Side-chain replacements in a minibinder against a PadR family regulator

A surface that mixes tyrosine rings and methionines with charged side chains poses an awkward chemical problem. A binder has to cover the nonpolar parts while compensating any polar group it takes out of water. Such was the site here, on a PadR family transcriptional regulator from Eubacteriales, faced by a helical minibinder of 71 residues. All structures and binding outcomes described were computer predictions, and none was measured.

The target sequence was: MIELIILGFLSYNYPLTLYDIKMAMKKSTEYFASTSQGALHPALVKLNQNGYVKIKEEIKNNRTKKLYSITDAGRERFSELMRQDMGSDKYKSTQLLKMFFFNELSKEEQVHSINTHIMHFQDMEQNLTNIRKEGKVRLDEMGASFKNYKPAKYENDALEFGLAYANFVISWFSDYLKRIEEET

The starting binder was: NPLVDKAFRLIKENTPDSVREGFEIAIKLMNAWSSEESAGLHSDDDYPRSGLAIRLALALAKEKGLTLNIR

Modelled complex:
């Protein structure tokens, strides 16, 4: 997962710092990829050791700046990962696990758990809506569109799925909350 | 940011010289902003705008057979 993300951002053919990759992840893949930014530096070290990424160190004003770039082998690896069958997504939901054992909680605790879960997905929906809006504004400023700049189209397609997913979770759990509250 | 706005206008003009000039502005801005120590030197909006400018300039340069000066 993290290997695919790093090679994907480096595939744009200009060198990036660790900070550049962190910022790219924060504004895009963080919302649908199950990886932490804490894994980023170890993964870059491994990709360099495997010959997929090279490091150029620059020293300016007594500071070291590391620039990461993709190698020819790294680009071949990225293409291989993009063609690989990654299997089915593993569905992971702590909320569903908690629901499985909801008999342990009082009704008030169950309602709180559900409302907290809804709140997190409302935050996700808001964040993704803002990213979609900001991305469209930037494309329009450049005179670009999904038709004439395909990378942006695919990035938006993934984002649209994330919005639909968040909306589904909110809706399903809002209905579930009503059923639980009606039991009283 | 006036410099990000200038880079956008140049790349949108879409000539070999304007794409090169716009790319160089965007790269210099990203260079200046590419660390935790410089995180306060850019707005949340200016950083992704410069990133898009770079990516679009590279795509346009490829169409034109233009070589851009990379970092």
């Amino acid at each position: 997962m993290i290997e695919l993300i790093i090679l994907g951002f480096l595939s744009y053919n200009y060198p990036l710092t660790l900070y550049d990759i962190k910022m790219a992840m924060k504004k895009s893949t963080e919302y649908f990829a199950s990886t932490s930014q804490g894994a980023l530096h170890p993964a870059l070290v491994k990709l360099n050791q495997n010959g997929y990424v090279k490091i150029k160190e620059e020293i300016k004003n007594n500071r070291t700046k590391k620039l990461y770039s993709i190698t020819d082998a790294g680009r071949e690896r990225f293409s291989e990962l993009m063609r690989q069958d990654m299997g089915s997504d593993k569905y992971k939901s702590t909320q569903l696990l908690k629901m499985f054992f909801f008999n342990e909680l009082s009704k008030e605790e169950q309602v709180h758990s559900i409302n907290t879960h809804i709140m997190h997905f409302q935050d996700m929906e808001q964040n993704l809506t803002n990213i979609r809006k900001e991305g469209k504004v930037r494309l329009d400023e450049m005179g670009a569109s999904f038709k004439n700049y395909k990378p942006a189209k695919y990035e938006n397609d993934a984002l649209e799925f994330g919005l639909a997913y968040a909306n589904f979770v909110i809706s399903w759990f809002s209905d579930y909350l009503k059923r639980i509250e009606e039991e009283t | 940011n006036p410099l990000v706005d200038k880079a956008f206008r140049l790349i949108k003009e879409n000539t070999p010289d304007s794409v090169r000039e716009g790319f160089e502005i965007a790269i210099k801005l990203m260079n200046a902003w590419s660390s935790e120590e410089s995180a306060g030197l850019h707005s949340d909006d200016d950083y992704p705008r410069s990133g898009l400018a770079i990516r679009l300039a590279l795509a346009l340069a490829k169409e034109k057979g233009l070589t851009l000066n990379i970092r």

In the starting model, the binder's fourth helix lay across target Y12, Y14, R138, M142 and Y149. Its first helix also met M142, while binder S34 and E36 reached the stretch from target T17 to D20. Each candidate was made from, and compared with, the best design up to that point, called the parent sequence.

For the R71M variant, predicted binding to the target deteriorated. The binder's terminal arginine had only grazed target P15, yet with methionine there the complex could not be placed reliably. So faint a contact did not explain the loss. The arginine stayed.

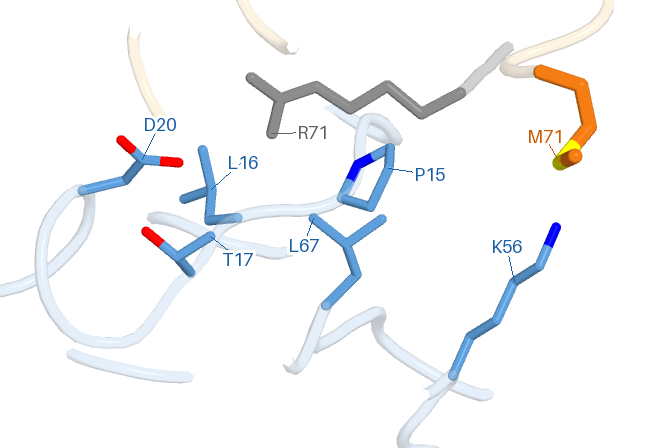
R71M beside target P15, L16, T17, D20, K56 and L67, with the old side chain in gray, the new one in orange and target residues in blue. Only one of the repeated predictions is pictured each time, with dashes for its possible hydrogen bonds; the description keeps to bonds found in a majority of the models.

Following I27N, the target was predicted to be bound far better than by the parent sequence. The isoleucine, on the second helix, had found no lasting partner, whereas asparagine lay against target Y14 and hydrogen-bonded to it. Binder F23 also settled against Y14, and binder R71 against Y14 and L67. A small amide can meet a tyrosine's hydroxyl as a hydrocarbon cannot, and this probably helped organize the surrounding packing. I27N was carried forward.

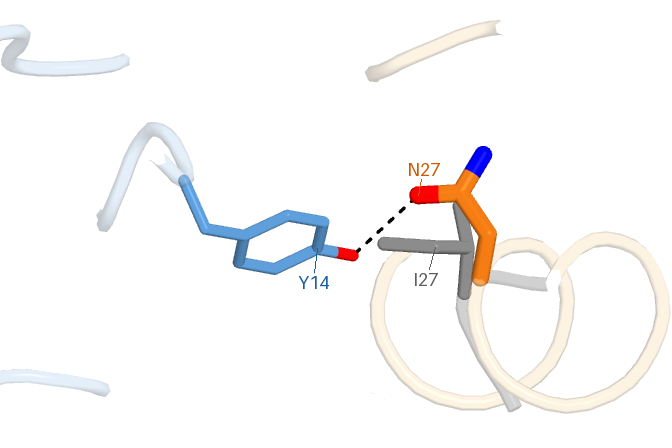
I27N shown with target Y14.

In the computational screen, E36I+A53L was predicted to weaken binding greatly. E36, on the third helix, had rested against target Y19, and isoleucine did not hold that contact. On the fourth helix, leucine made fuller contact with target M142 than alanine had, but binder R55 lost a hydrogen bond to target Y149, and binder D45 came near the like charge of target E134. Either replacement could have been responsible, and neither was kept.

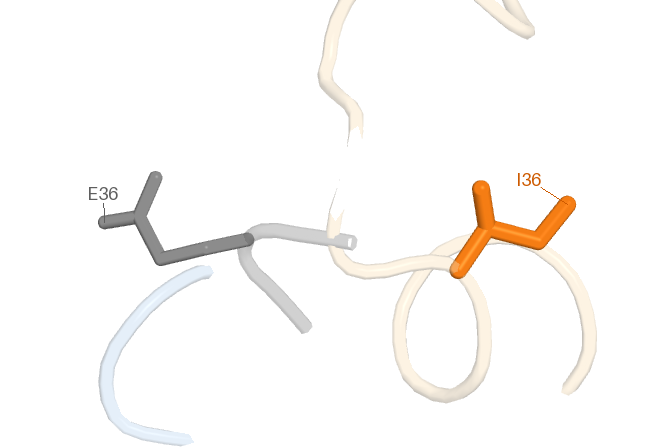
E36I, with the old binder superimposed on the new pose and no target residue near enough to draw.

When R71K was put into the binder, modelled affinity fell sharply. In this parent sequence R71 was well engaged, lying against target Y14, P15 and L67, donating a hydrogen bond to the P15 backbone and forming a salt bridge with D20. Lysine retained only the unfavorable proximity to target K65. Positive charge alone was apparently insufficient without the reach and hydrogen-bonding geometry of the flat guanidinium group, and the parent sequence stood.

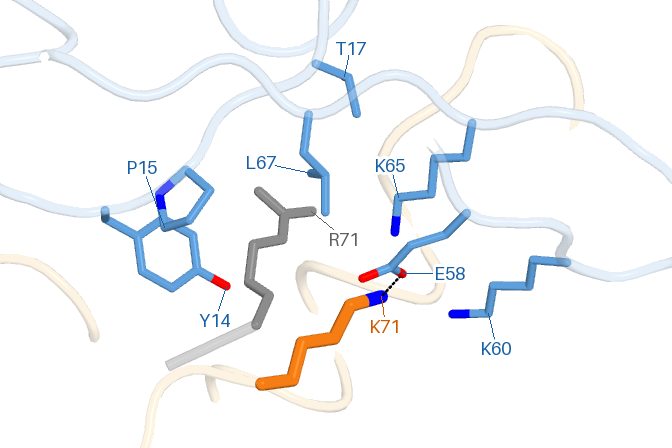
R71K among target Y14, P15, T17, E58, K60, K65 and L67.

For the N31D variant, computed binding improved. Asparagine on the second helix had merely brushed target K60 and K65. Aspartate formed salt bridges with both, along with a backbone hydrogen bond to K65, and elsewhere binder E36 paired with target K22. The replacement added a negative charge with little change of shape, and attraction to the lysines seemed to outweigh repulsion from nearby target E58. N31D joined the parent sequence.

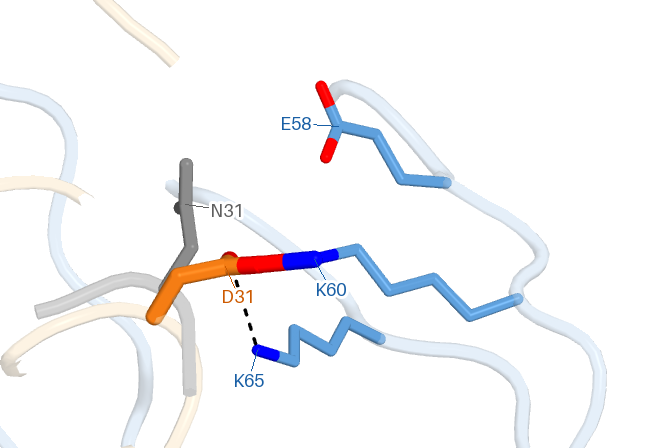
N31D with target E58, K60 and K65.

Following N27I+S34N, the target was expected to be bound far less well than by the parent sequence, and no dependable pose emerged. The pair removed both the asparagine that bonded to target Y14 and a loop serine that sat against target T17 and hydrogen-bonded to D20. Given the earlier comparison at position 27, the reversion was a likely contributor, but the effect of S34N could not be separated from it. Both were dropped.

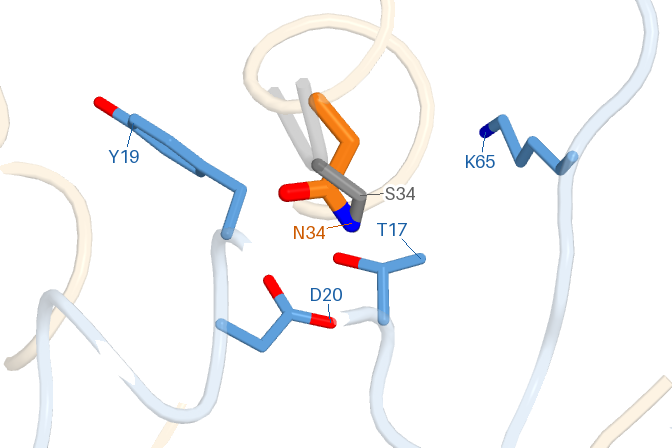
S34N near target T17, Y19, D20 and K65, with the variant superimposed on the earlier design's pose.

In the screen, R71Q was predicted to weaken binding severely. Arginine had hydrogen-bonded to target Y14 and the P15 backbone while pairing with D20, but glutamine made only glancing contact with target E58. Glutamine can donate hydrogen bonds, though it is shorter and neutral. Together with methionine and lysine, it suggested that this position depended on arginine's combination of shape and charge, so R71 remained.

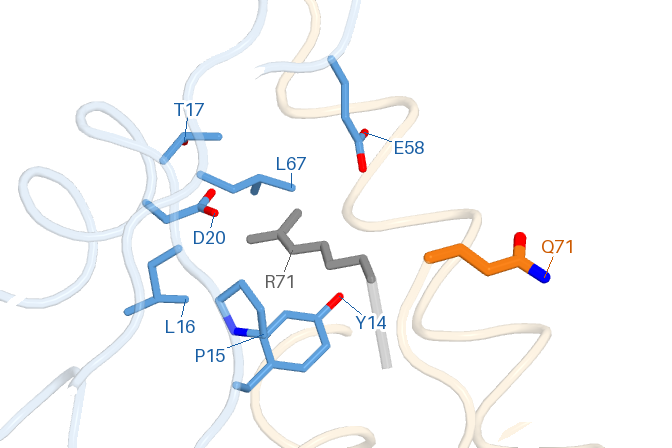
R71Q with target Y14, P15, L16, T17, D20, E58 and L67.

With L56V in the binder, predicted affinity rose. Leucine on the fourth helix had touched target M142, A144 and Y149, and the smaller valine kept M142 and Y149. Binder R55 also lost its hydrogen bond to target Y12, so the contacts offered no clear reason for the gain. A shorter nonpolar side chain may simply have fitted with less strain. L56V was retained.

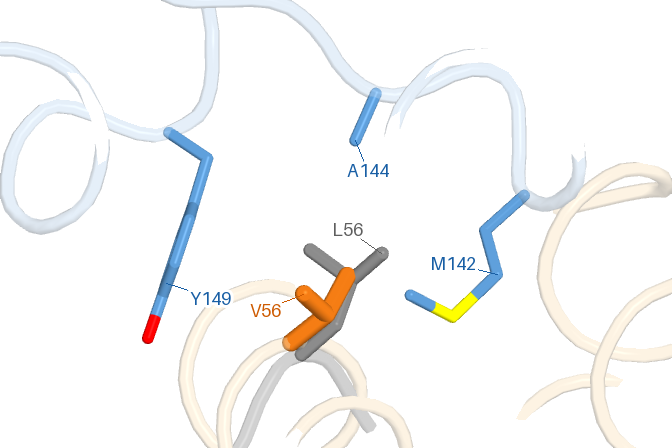
L56V beside target M142, A144 and Y149.

For the F8Y variant, predicted binding deteriorated greatly. F8, on the first helix, had lain against target R138, E141 and M142, and the tyrosine version yielded no trustworthy arrangement of the complex. The only addition was a hydroxyl at the ring's tip, which perhaps lacked room or a hydrogen-bonding partner. Phenylalanine was kept.

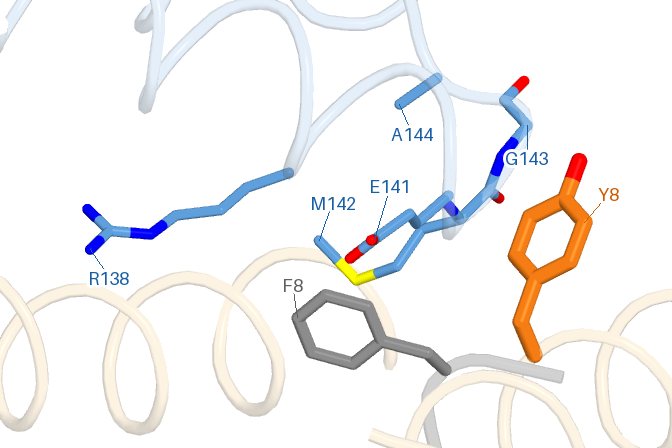
F8Y overlaid on the earlier design's pose, with target R138, E141, M142, G143 and A144.

Following P48S, the target was predicted to be bound about as well as by the parent sequence. Proline on the fourth helix had contacted target K27 and R138, whereas serine scarcely reached R138. Binder R55 gained hydrogen bonds to target Y12 and Y149, while binder S34 gave up its packing on T17 and traded a hydrogen bond to D20 for one to K65. Gains and losses seemed to cancel, and the parent sequence was left as it was.

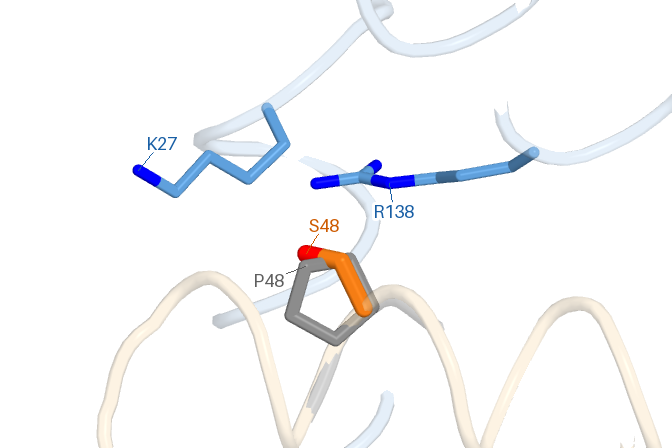
P48S with target K27 and R138.

In the calculations, I54V+R55M was predicted to weaken binding by a wide margin. Of these neighbors on the fourth helix, the shortened residue 54 lost its hold on target Y14. Methionine at 55 lay against target F9 and Y12 but could not replace arginine's salt bridge to E155. The binder shifted, losing links from its S34, H42 and D45 to target T17, Y19 and R138, respectively. The salt bridge may have helped set the helix's register, though the two replacements were not tested apart. Neither was carried forward.

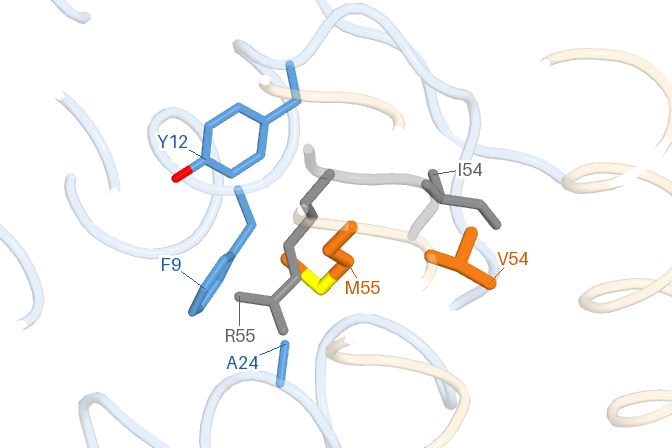
I54V+R55M with target F9, Y12 and A24, the old binder superimposed on the new pose.

When A53R was introduced, computed affinity fell steeply. Alanine had been just within reach of target M142, and with arginine no credible binding pose was found. A long cation was plausibly ill suited to a spot beside that nonpolar methionine and in the neighborhood of target R138. Alanine stayed.

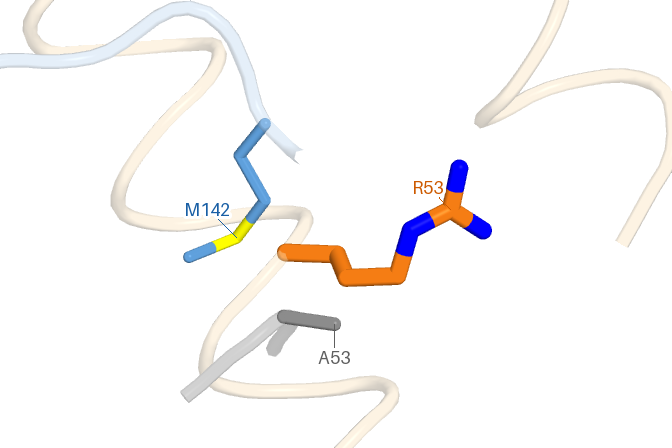
A53R beside target M142.

For the F8W variant, modelled binding deteriorated sharply. Phenylalanine's fit against target R138, E141 and M142 gave way to an uncertain pose, as it had with tyrosine. Both alternatives were larger and carried a polar group, which suggested that this patch preferred a compact, wholly nonpolar ring. The candidate was set aside.

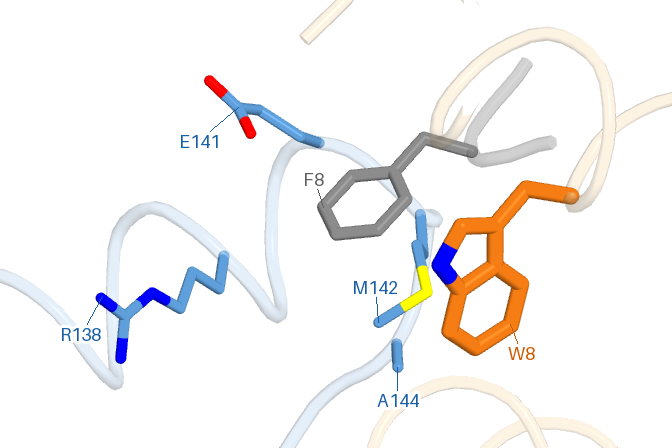
F8W overlaid on the earlier design's pose, with target R138, E141, M142 and A144.

Following P48S+G51F, the target was predicted to be bound better than by the parent sequence. Glycine on the fourth helix had made no consistent contact, while phenylalanine reached target Y12, L16 and A24. Binder M30 also met target Y14 and binder D44 formed a salt bridge with target K26, although binder D31 and S34 lost some interactions. Serine 48 again only skimmed target R138. Since P48S alone had been about neutral in the same parent sequence, the gain most likely came from the new ring covering a nonpolar patch, with any help from serine unresolved. Both replacements were kept.

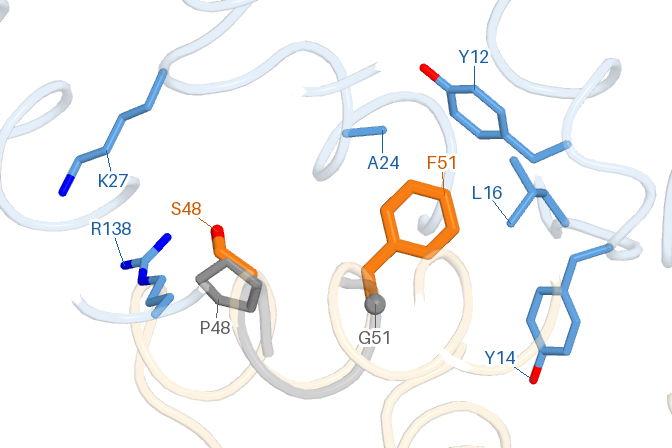
P48S+G51F with target Y12, Y14, L16, A24, K27 and R138.

In the screen, S35D was predicted to leave binding essentially unchanged. Serine and aspartate alike made only marginal contact with target Y19 from this binder loop. Unlike the carboxylate at position 31, this one found no salt bridge, which probably explained its lack of effect. It was not adopted.

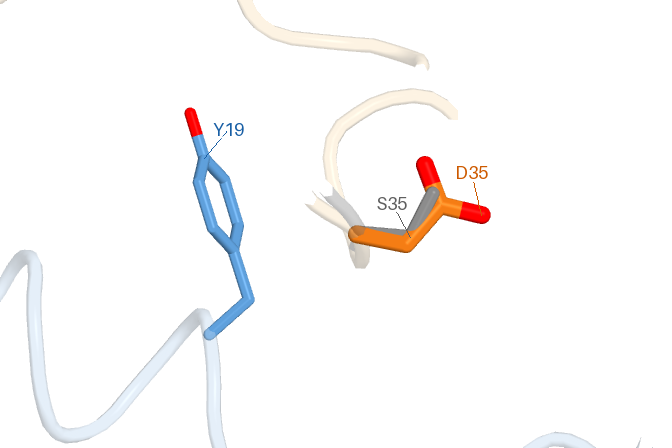
S35D near target Y19.

When D45H+A53W was put into the binder, expected affinity fell. On the fourth helix, histidine replaced aspartate's repulsion from target E134 with a hydrogen bond, but forfeited the salt bridge to R138. Tryptophan covered target R138 and M142, where alanine had hardly touched the methionine, while binder F8 lost contact with R138 and binder I11 with M142. The large ring may have crowded out the first helix, but the lost salt bridge could also have mattered. The pair was not kept.

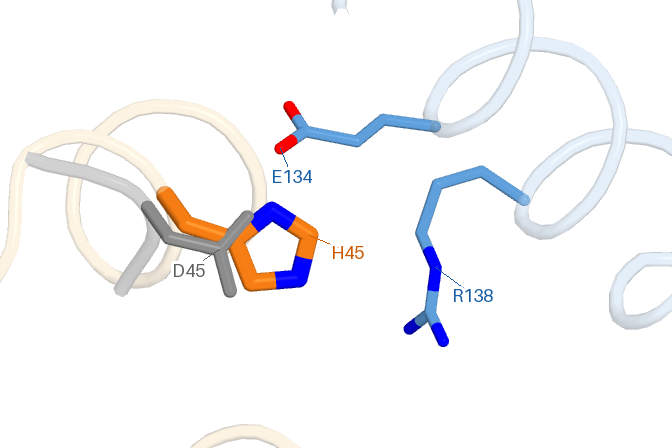
D45H with target E134 and R138.

For the I54L variant, predicted binding remained about the same. Leucine lay against target Y14 as isoleucine had, and a new hydrogen bond between the backbones of binder K12 and target M142 brought no evident advantage. Either isomer seemed large enough to reach the ring, and isoleucine stayed.

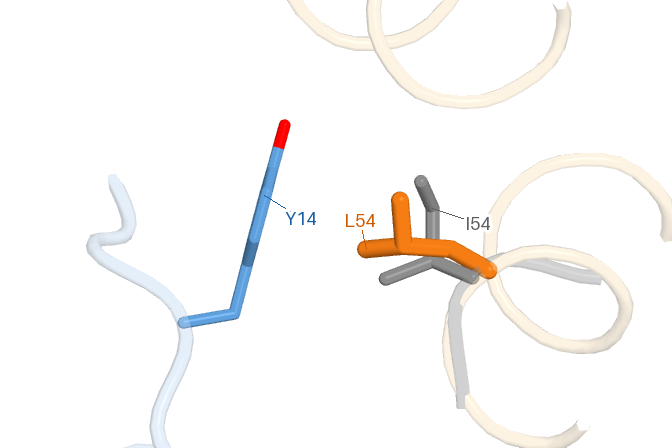
I54L beside target Y14.

The best design overall carried I27N+N31D+P48S+G51F+L56V. It was predicted to bind far better than the starting binder, and its interface was modelled with confidence.

Its sequence was: NPLVDKAFRLIKENTPDSVREGFEIANKLMDAWSSEESAGLHSDDDYSRSFLAIRVALALAKEKGLTLNIR

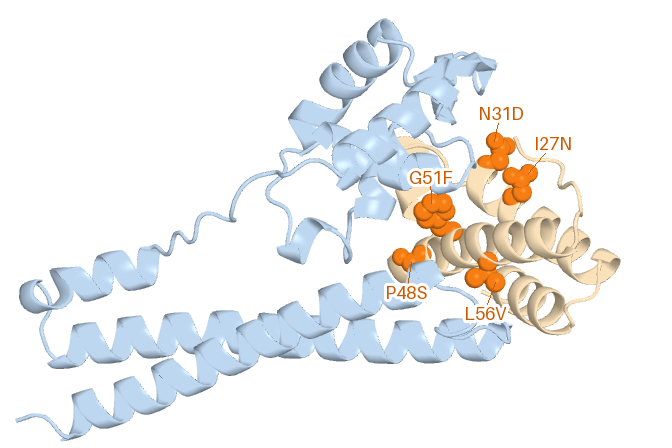
The whole final complex, with the target in pale blue, the binder in pale orange and side chains that differ from the start as orange spheres.

Taken together, the predictions favored a binder that surrounded target Y14, with asparagine at 27 and arginine at 71 supplying hydrogen bonds, isoleucine or leucine at 54 against the ring, and F23, M30, L58 and I70 completing the packing. They favored phenylalanine at 51, tested alongside serine at 48, over target Y12, L16 and A24. Around target M142 they preferred nonpolar side chains without extra bulk: phenylalanine at 8, alanine at 53 and valine at 56, next to I11 and L52. Charge was favored where it had a partner, most clearly with aspartate at 31 facing target K65. The pairings of binder E36, D45 and R55 with target K22, R138 and E155 also looked worth preserving, though that evidence came only from double replacements.

The predictions disfavored methionine, lysine or glutamine at 71, isoleucine at 27, larger rings at 8 and arginine at 53, and neither candidate with a bulky nonpolar residue at 53 fared well. Positions 35 and 48 tolerated the small polar replacements tried there.